User: The target is an ASCH domain-containing protein.

Target sequence: MAIITFSLTRDELLSGQKTVTRRDWKPSHMANWQRWYDEGRHIHDAYDRIPIAGGSKIAEIRLTERPYWEALENMPKDDLQAEGGMADSLEQFYDLVGLPPSHEVAVVRFELVEAEVAVC

Starting minibinder sequence: QNSYTVTLDGWNVTFDNAESLSPDRLQEIFELAKKRLQKYYSPDDTLKILKVNDIIFVGVIDKNGNLIKYFAIDKDGEFEYDQ

Here is the predicted structure of the unmutated complex.
């Protein structure tokens, strides 16, 4: 079972609005997530920070498809809301993540299974 | 929460939620921690070994509680979490 953190979009995760996240992962980290998915491990723990840094579990999520690589410029506009609505345009999203549009990132799609804390 | 602190080879080590791990496994994890984290560790720091489910986190925590550097182990090997 893997752990994934949601510090910026914690409230959007807990409300169920956030159903996708983009991560600048190393290839080895992506390979782990893809292998876990292929083994049938689709439910993972969501934390507000990494546990060894004092983070707490805030939810469980279920992956809805296998994680995949995608260049930021190929991001669908509908994902702006599904990412948590922190950006109103794709160009604003690229500025927020600090990566060029041609950069390939890991795309992780999921649904909220259980919230451990109430949305404020 | 089962947490205890000991000194091992001059390192201040906290084992947290690690009661299910054998003494031999704990020694193996500590030897790996020294190999990976020696250049980040100072005498006022704490090496924390924390088990969460099937994942073992190993990290250097400074005197103020800040995480300096860490890695994680599960049944599939070592990795770092990005986020």
């Amino acid at each position: 079972m893997a752990i994934i953190t949601f510090s910026l979009t914690r409230d959007e995760l807990l409300s169920g609005q956030k159903t996708v996240t983009r991560r600048d992962w190393k290839p080895s980290h992506m390979a782990n997530w893809q292998r876990w998915y292929d083994e049938g491990r689709h439910i993972h723990d969501a934390y507000d920070r990494i546990p060894i840094a004092g983070g707490s579990k805030i939810a469980e999520i279920r992956l809805t498809e296998r994680p995949y690589w995608e260049a930021l410029e190929n991001m669908p506009k509908d994902d702006l809301q599904a990412e948590g609505g922190m950006a109103d345009s794709l160009e604003q999203f690229y500025d927020l993540v600090g990566l060029p549009p041609s950069h390939e990132v890991a795309v992780v799609r999921f649904e909220l299974v259980e919230a451990e804390v109430a949305v404020c | 929460q089962n947490s205890y602190t000991v000194t091992l080879d001059g390192w201040n080590v906290t084992f947290d939620n690690a009661e299910s791990l054998s003494p031999d496994r704990l020694q193996e994890i500590f030897e790996l921690a020294k190999k990976r984290l020696q250049k980040y560790y100072s005498p006022d720091d704490t090496l924390k070994i924390l088990k969460v489910n099937d994942i073992i986190f190993v990290g250097v925590i400074d005197k103020n509680g800040n995480l300096i550097k860490y890695f994680a182990i599960d049944k599939d090997g070592e990795f770092e979490y990005d986020q």

Advisor: All structures and binding outcomes here are computational predictions, and none has been measured.

User: The first round is Y70F, in the binder's fifth strand. What happens?

Advisor: Predicted affinity is higher, so Y70F becomes the baseline. Like the tyrosine, Phe70 rests against the target's Ile50 and Ile52, and shedding the hydroxyl may suit these nonpolar neighbors. Elsewhere, binder Asp82 gains contact with target Lys26 and a backbone hydrogen bond to His29, while binder Ile55 loses contact with target Ile3.

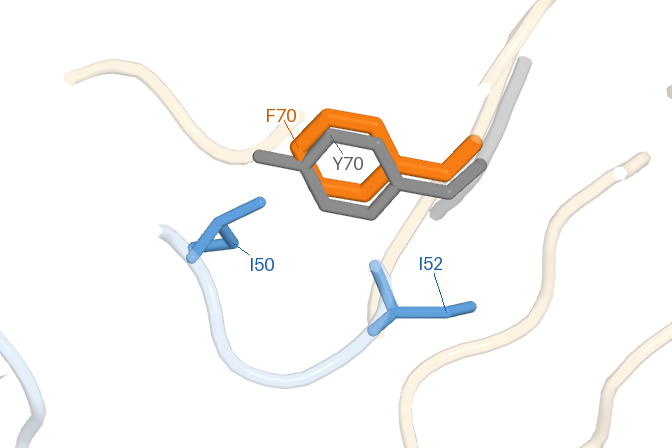
Y70F beside target Ile50 and Ile52, with the old side chain gray, the new one orange and target residues blue. Dashes in these pictures mark polar contacts in a single prediction; the text goes by what most predictions agree on, which may be fewer bonds.

User: What about I55E, in a binder loop?

Advisor: Predicted affinity is essentially unchanged, and Ile55 stays. The isoleucine only grazes the target's Met1 and Ala2, and glutamate is similarly peripheral, also brushing Ile3. Binder Val52 loses contact with target Pro51, and binder Asp82 with target His29, at no evident cost.

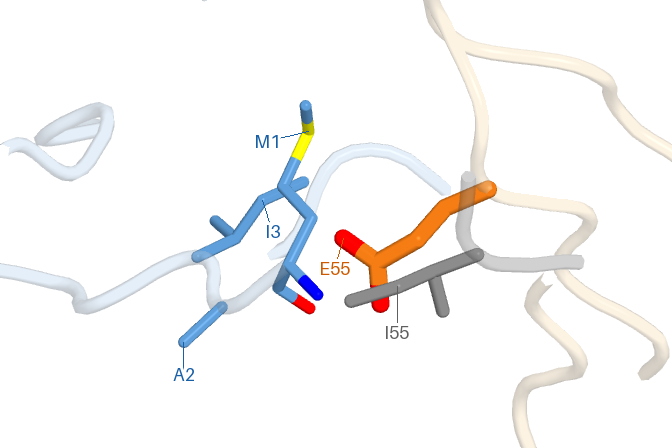
I55E with target Met1, Ala2 and Ile3.

User: And D82L, near the binder's C-terminus?

Advisor: This lowers predicted affinity, so Asp82 remains. The aspartate lies against target Trp25, Lys26 and His29 and hydrogen-bonds to the backbone of Lys26. A leucine side chain cannot make that bond, which may be the problem, though the variant has no reliably modelled binding position to confirm it.

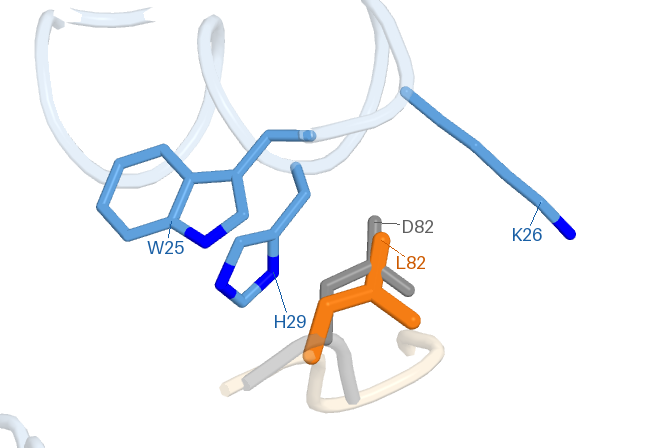
D82L with target Trp25, Lys26 and His29.

User: What does Y81E do next door?

Advisor: Predicted affinity is lower, and the baseline keeps Tyr81. The tyrosine hydrogen-bonds to the backbone of target Ile3 and sits against Ile3, His29 and Ile50. Glutamate's placement is uncertain, but it presumably lacks the reach and ring surface to do both jobs.

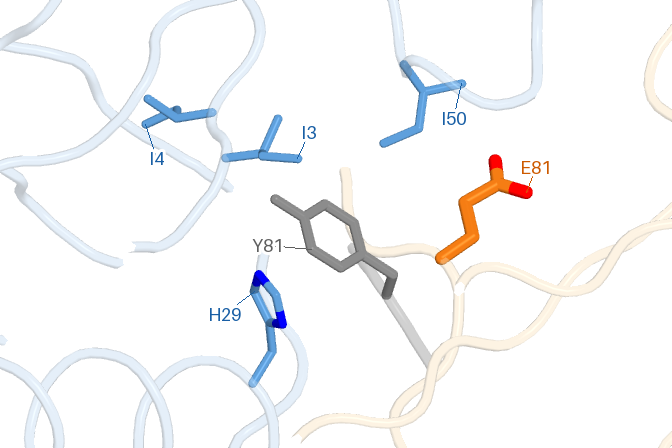
Y81E laid onto the earlier design's pose, with target Ile3, Ile4, His29 and Ile50.

User: How does the loop substitution D76G fare?

Advisor: It leaves predicted affinity about level and is not kept. Binder Asp76 forms a salt bridge with target Arg35, whereas glycine makes no lasting contact. Binder Lys75 also ceases to sit near Arg35, so relief of that repulsion may offset the loss, or the bridge may simply contribute little.

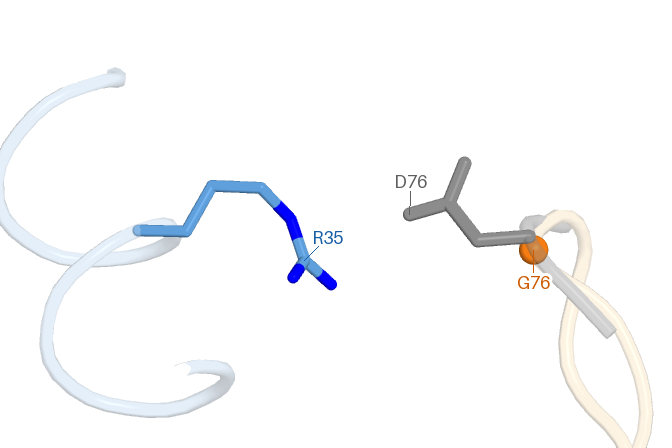
D76G with target Arg35.

User: Next is F57K, in the binder's fourth strand.

Advisor: Predicted affinity is much lower, so Phe57 stays. Its ring nestles among the target's Ile3, Ile50, Pro51 and Ile52. The lysine variant cannot be placed with confidence, but trading a fitted ring for a flexible, charged chain probably suits this hydrophobic patch poorly.

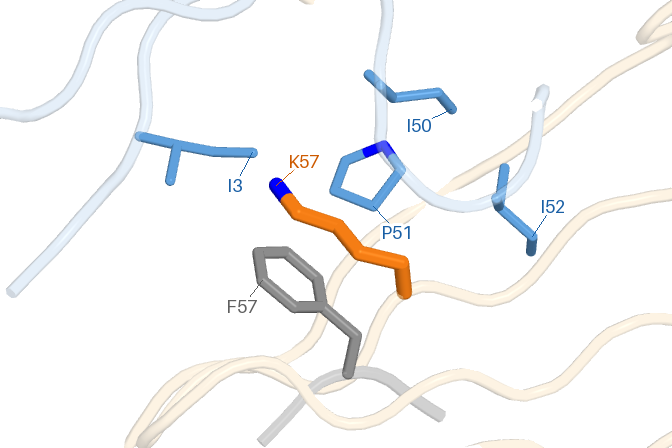
F57K with target Ile3, Ile50, Pro51 and Ile52.

User: What comes of L67W, in a binder loop?

Advisor: The result is far lower predicted affinity, and Leu67 is retained. Leucine lies against target Ile52 and Ala53. Tryptophan is also hydrophobic but may be too bulky here, although no dependable model of the complex shows how it would sit.

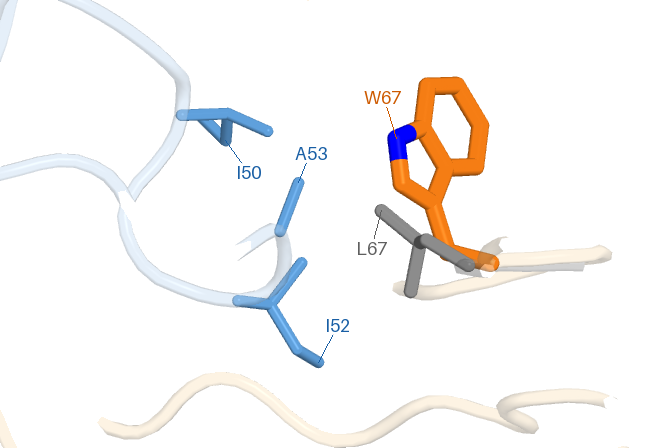
L67W with target Ile50, Ile52 and Ala53.

User: What if the binder's tail takes E80D/D82Q/Q83F together?

Advisor: Predicted affinity is higher, and all three substitutions enter the baseline. Binder Asp80 gives up glutamate's salt bridge with target Lys26 and only skims His29. Gln82 keeps the aspartate's contacts and adds a hydrogen bond to the backbone of target Asp24. Phe83 preserves a backbone hydrogen bond to target Arg23 while laying its ring against Ile3, Thr5, Ile50 and Pro51.

Elsewhere, binder Phe57 and Phe70 lose contact with target Ile50, and binder Val52 trades target Pro51 for Tyr47. The added hydrophobic contact and hydrogen bond are both plausible contributors, but no single substitution can be credited.

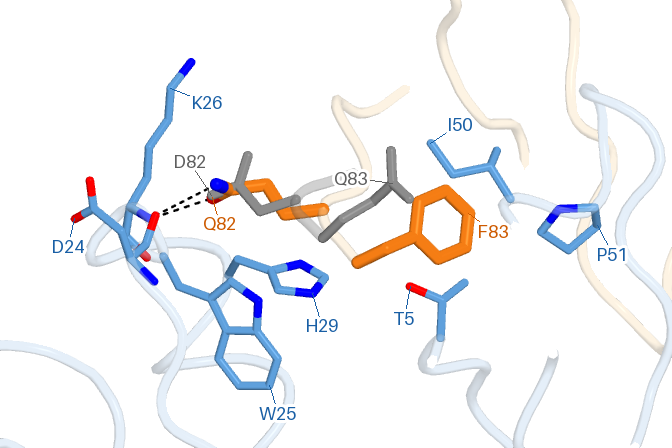
D82Q and Q83F with target Thr5, Asp24, Trp25, Lys26, His29, Ile50 and Pro51.

User: How about I61F, in the fourth strand?

Advisor: There is no appreciable change in predicted affinity, so Ile61 stays. Isoleucine hardly reaches target Ile52, while phenylalanine settles against both Ile52 and Ala53. Binder Gln82, however, loses its hydrogen bond to target Asp24, which might cancel any benefit.

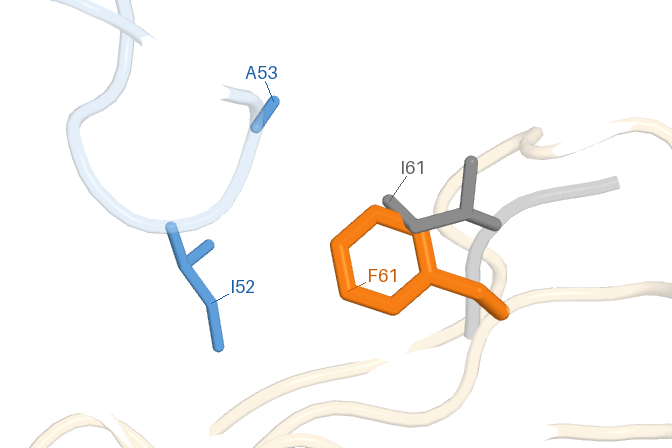
I61F with target Ile52 and Ala53.

User: And F57W?

Advisor: Predicted affinity is sharply lower, and the baseline keeps Phe57. Tryptophan retains the contacts with target Ile3 and Ile52 and adds Pro51. Binder Phe70 regains target Ile50, while binder Val52 loses target Tyr47. These shifts do not explain so large a drop. Taken with the lysine result, it suggests that both phenylalanine's size and its nonpolar character matter.

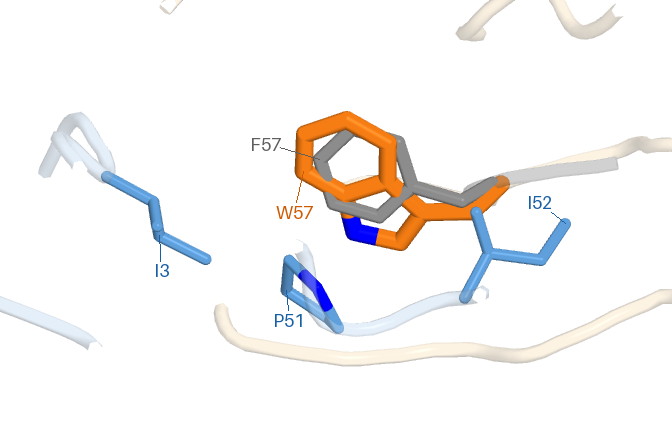
F57W with target Ile3, Pro51 and Ile52.

User: What is the outcome of L50I/I61M/Y81Q?

Advisor: Together they give much lower predicted affinity, and none is kept. In the baseline, binder Leu50, in the third strand, meets target Pro51 and Ile52, binder Ile61 is marginal, and binder Tyr81 bonds to the backbone of target Ile3 while touching Ile3 and His29. The variant's position on the target is unresolved. Losing Tyr81 is a reasonable suspect given Y81E, but the other substitutions could also contribute.

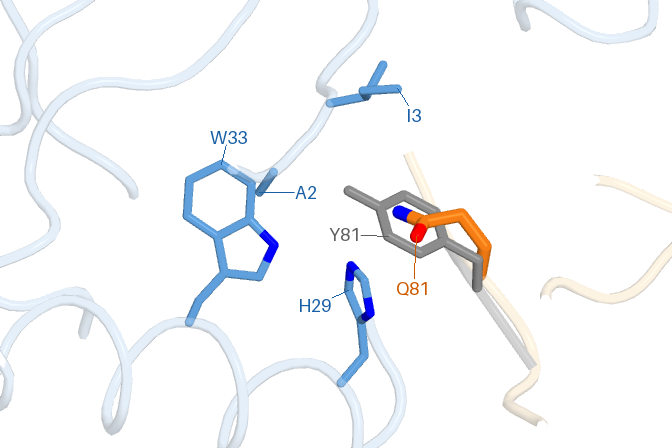
Y81Q with target Ala2, Ile3, His29 and Trp33.

User: What does I55E do on the current baseline?

Advisor: This time predicted affinity is far lower, so Ile55 remains. The isoleucine has no persistent target contact, whereas glutamate touches target Ala2 and hydrogen-bonds to the backbone of Ile3. Meanwhile, binder Gln82 loses its contact with target Trp25 and its bond to the Lys26 backbone, and binder Val52 and Phe57 shift toward target Pro51. Glutamate may be disturbing the altered tail's fit, which would explain why the same substitution is neutral with the original tail.

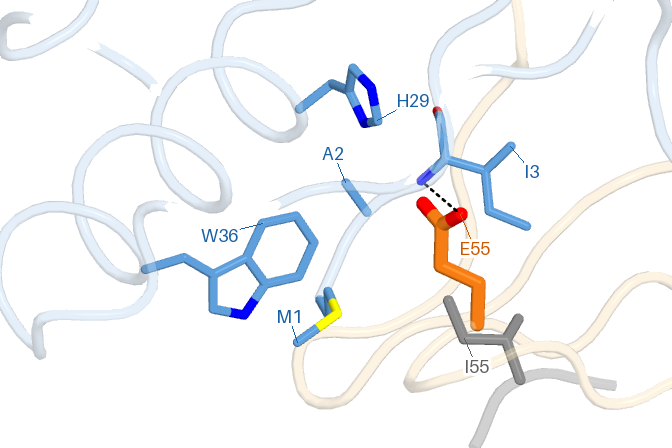
I55E with target Met1, Ala2, Ile3, His29 and Trp36.

User: Next comes V52T, in the loop after the binder's third strand.

Advisor: Predicted affinity is much higher, making this the new baseline. Valine touches target Ile3 and Tyr47, and threonine keeps only Ile3. Nearby, binder Asp54 gains a hydrogen bond to the backbone of target Met1, and binder Ile55 comes to rest against target Ala2, although binder Tyr81 loses its nonpolar contact with target Ile3. Threonine is about valine's size but carries a hydroxyl, and it may let the loop settle better against the target's N-terminus.

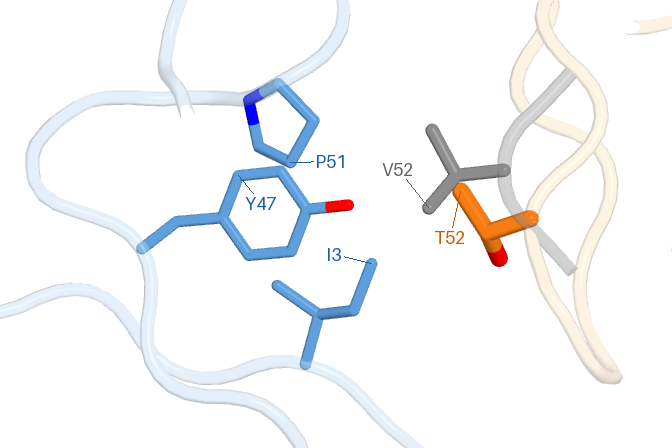
V52T with target Ile3, Tyr47 and Pro51.

User: And T52M at that same position?

Advisor: It makes predicted affinity far lower, so Thr52 stays. Methionine reaches target Tyr47 and Pro51 as well as Ile3. Binder Asp54 forms a salt bridge with target Arg41 but loses its bond to Met1, and binder Ile55 leaves target Ala2. This supports the inference that the loop's seating matters more than how much surface residue 52 covers.

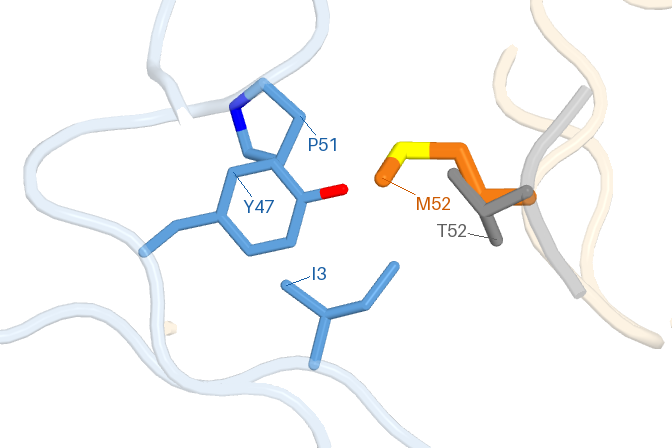
T52M with target Ile3, Tyr47 and Pro51.

User: What happens with K48I, in the third strand?

Advisor: Predicted affinity drops steeply, and Lys48 is retained. The lysine lies against target Ile52, presumably through the nonpolar part of its long side chain. Shorter, branched isoleucine may not reproduce that contact, but with no trustworthy bound model the cause is unclear.

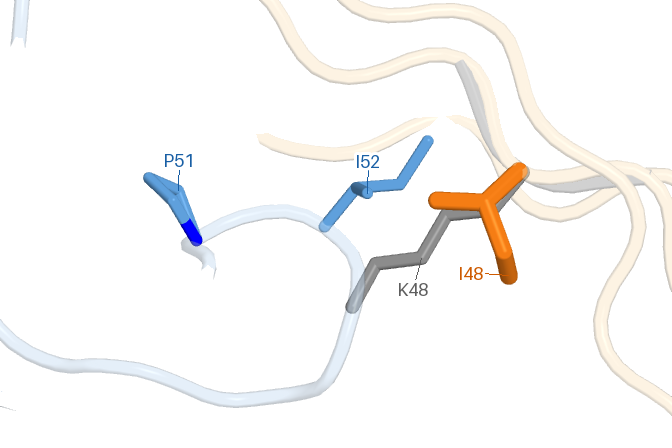
K48I laid onto the earlier design's pose, with target Pro51 and Ile52.

User: How does D54W/F79V/F83I turn out?

Advisor: Predicted affinity is much lower, and the baseline is unchanged. These loop substitutions replace binder Asp54, which bonds to the backbone of target Met1, binder Phe79, which just brushes target Asn32, and binder Phe83, whose ring covers target Ile3, Thr5, Ile50 and Pro51. The variant has no well-defined binding position. Losing the bond or the ring could be costly, but the effects cannot be separated.

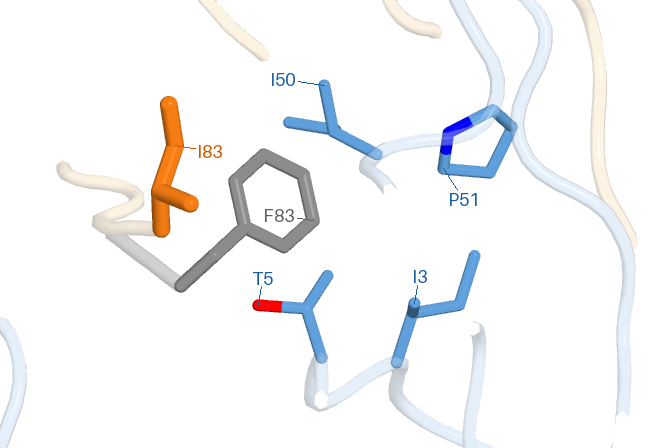
F83I with target Ile3, Thr5, Ile50 and Pro51.

User: What about G59A, in the fourth strand?

Advisor: Far lower predicted affinity follows, so Gly59 stays. Glycine scarcely contacts target Ile52, whereas alanine's methyl group sits against it. Binder Lys48 gains a hydrogen bond to the backbone of target Ile52, and binder Gln82 loses its bond to target Asp24. The contacts do not readily explain the size of the loss, but glycine may leave room that target Ile52 needs.

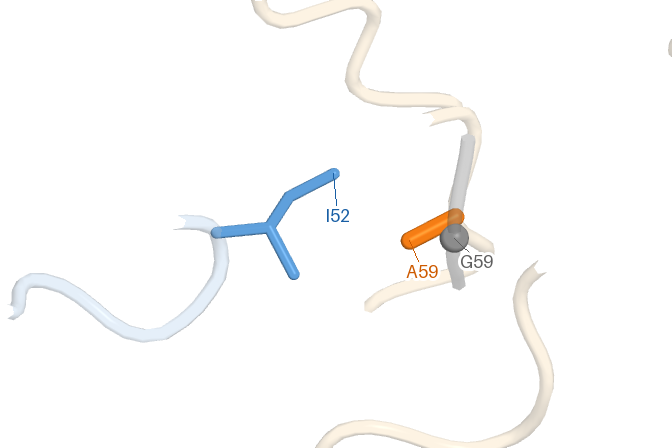
G59A with target Ile52.

User: And G59D?

Advisor: Predicted affinity is again much lower, and Gly59 is kept. The complex cannot be modelled reliably, but aspartate would bring both bulk and charge to where glycine just skirts target Ile52. Together with the alanine result, this suggests there is little room for a side chain.

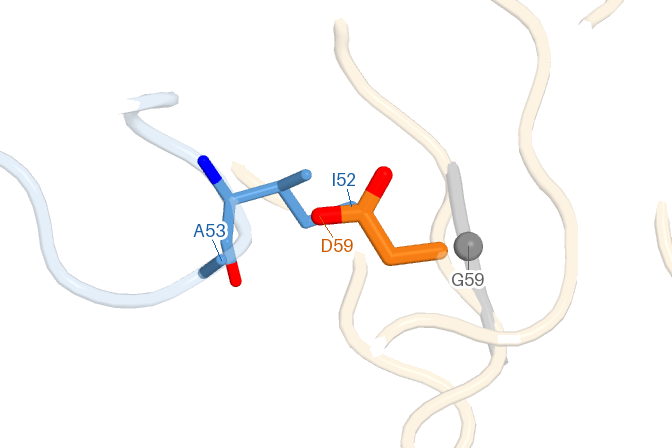
G59D laid onto the earlier design's pose, with target Ile52 and Ala53.

User: What does Y81F do?

Advisor: It lowers predicted affinity greatly, so Tyr81 remains. The tyrosine touches target His29 and hydrogen-bonds to the backbone of Ile3. Phenylalanine keeps the ring but lacks the hydroxyl, and its bound position is uncertain. Since glutamate also fares poorly, the likely requirement is a hydroxyl held at the reach that tyrosine's ring provides.

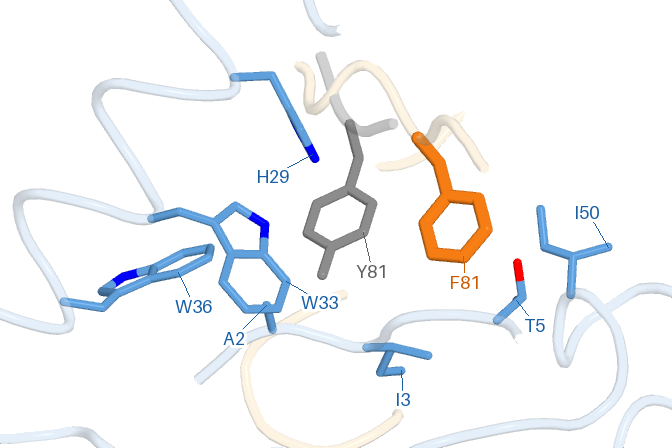
Y81F with target Ala2, Ile3, Thr5, His29, Trp33, Trp36 and Ile50.

User: Which design is best overall?

Advisor: The baseline carrying V52T/Y70F/E80D/D82Q/Q83F. Its predicted affinity is far higher than the starting design's, and its interface is modelled with confidence.

Final sequence: QNSYTVTLDGWNVTFDNAESLSPDRLQEIFELAKKRLQKYYSPDDTLKILKTNDIIFVGVIDKNGNLIKFFAIDKDGEFDYQF

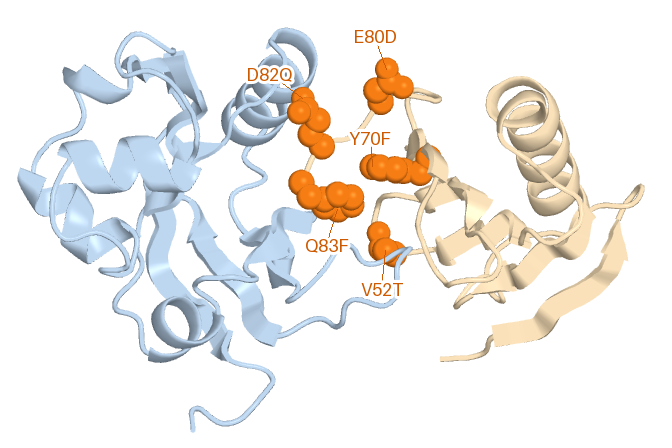
The whole final complex, with the target pale blue, the binder pale orange and the side chains that differ from the start shown as orange spheres.

User: So what does this target want from a binder?

Advisor: The predictions favor a closely fitted cover for the hydrophobic patch formed by target Ile3, Ile50, Pro51 and Ile52. Binder Leu50, Phe57, Leu67 and Phe83 supply it, along with the long side chain of Lys48, while Gly59 appears to leave necessary space. Phenylalanine is also preferred to tyrosine at binder position 70.

Around that patch, they favor hydrogen bonds to the target's backbone: binder Tyr81 to target Ile3, binder Gln82 to target Asp24 and Lys26, and binder Asp54 to target Met1. Binder Phe83 also bonds to target Arg23 through its own backbone, and binder Asn53 bonds to target Asp45. A small, polar threonine at binder position 52 seems to seat its loop best. The individual contributions of binder Gln82 and Phe83 are less certain, because they arrive together with Asp80.

The predictions disfavor tryptophan at binder positions 57 and 67, lysine at 57, isoleucine at 48, methionine at 52, leucine at 82, even a small side chain at 59, replacing Tyr81, and glutamate at 55 alongside the altered tail. The salt bridge from binder Asp76 appears dispensable, and extra contact alone is no sign of higher predicted affinity.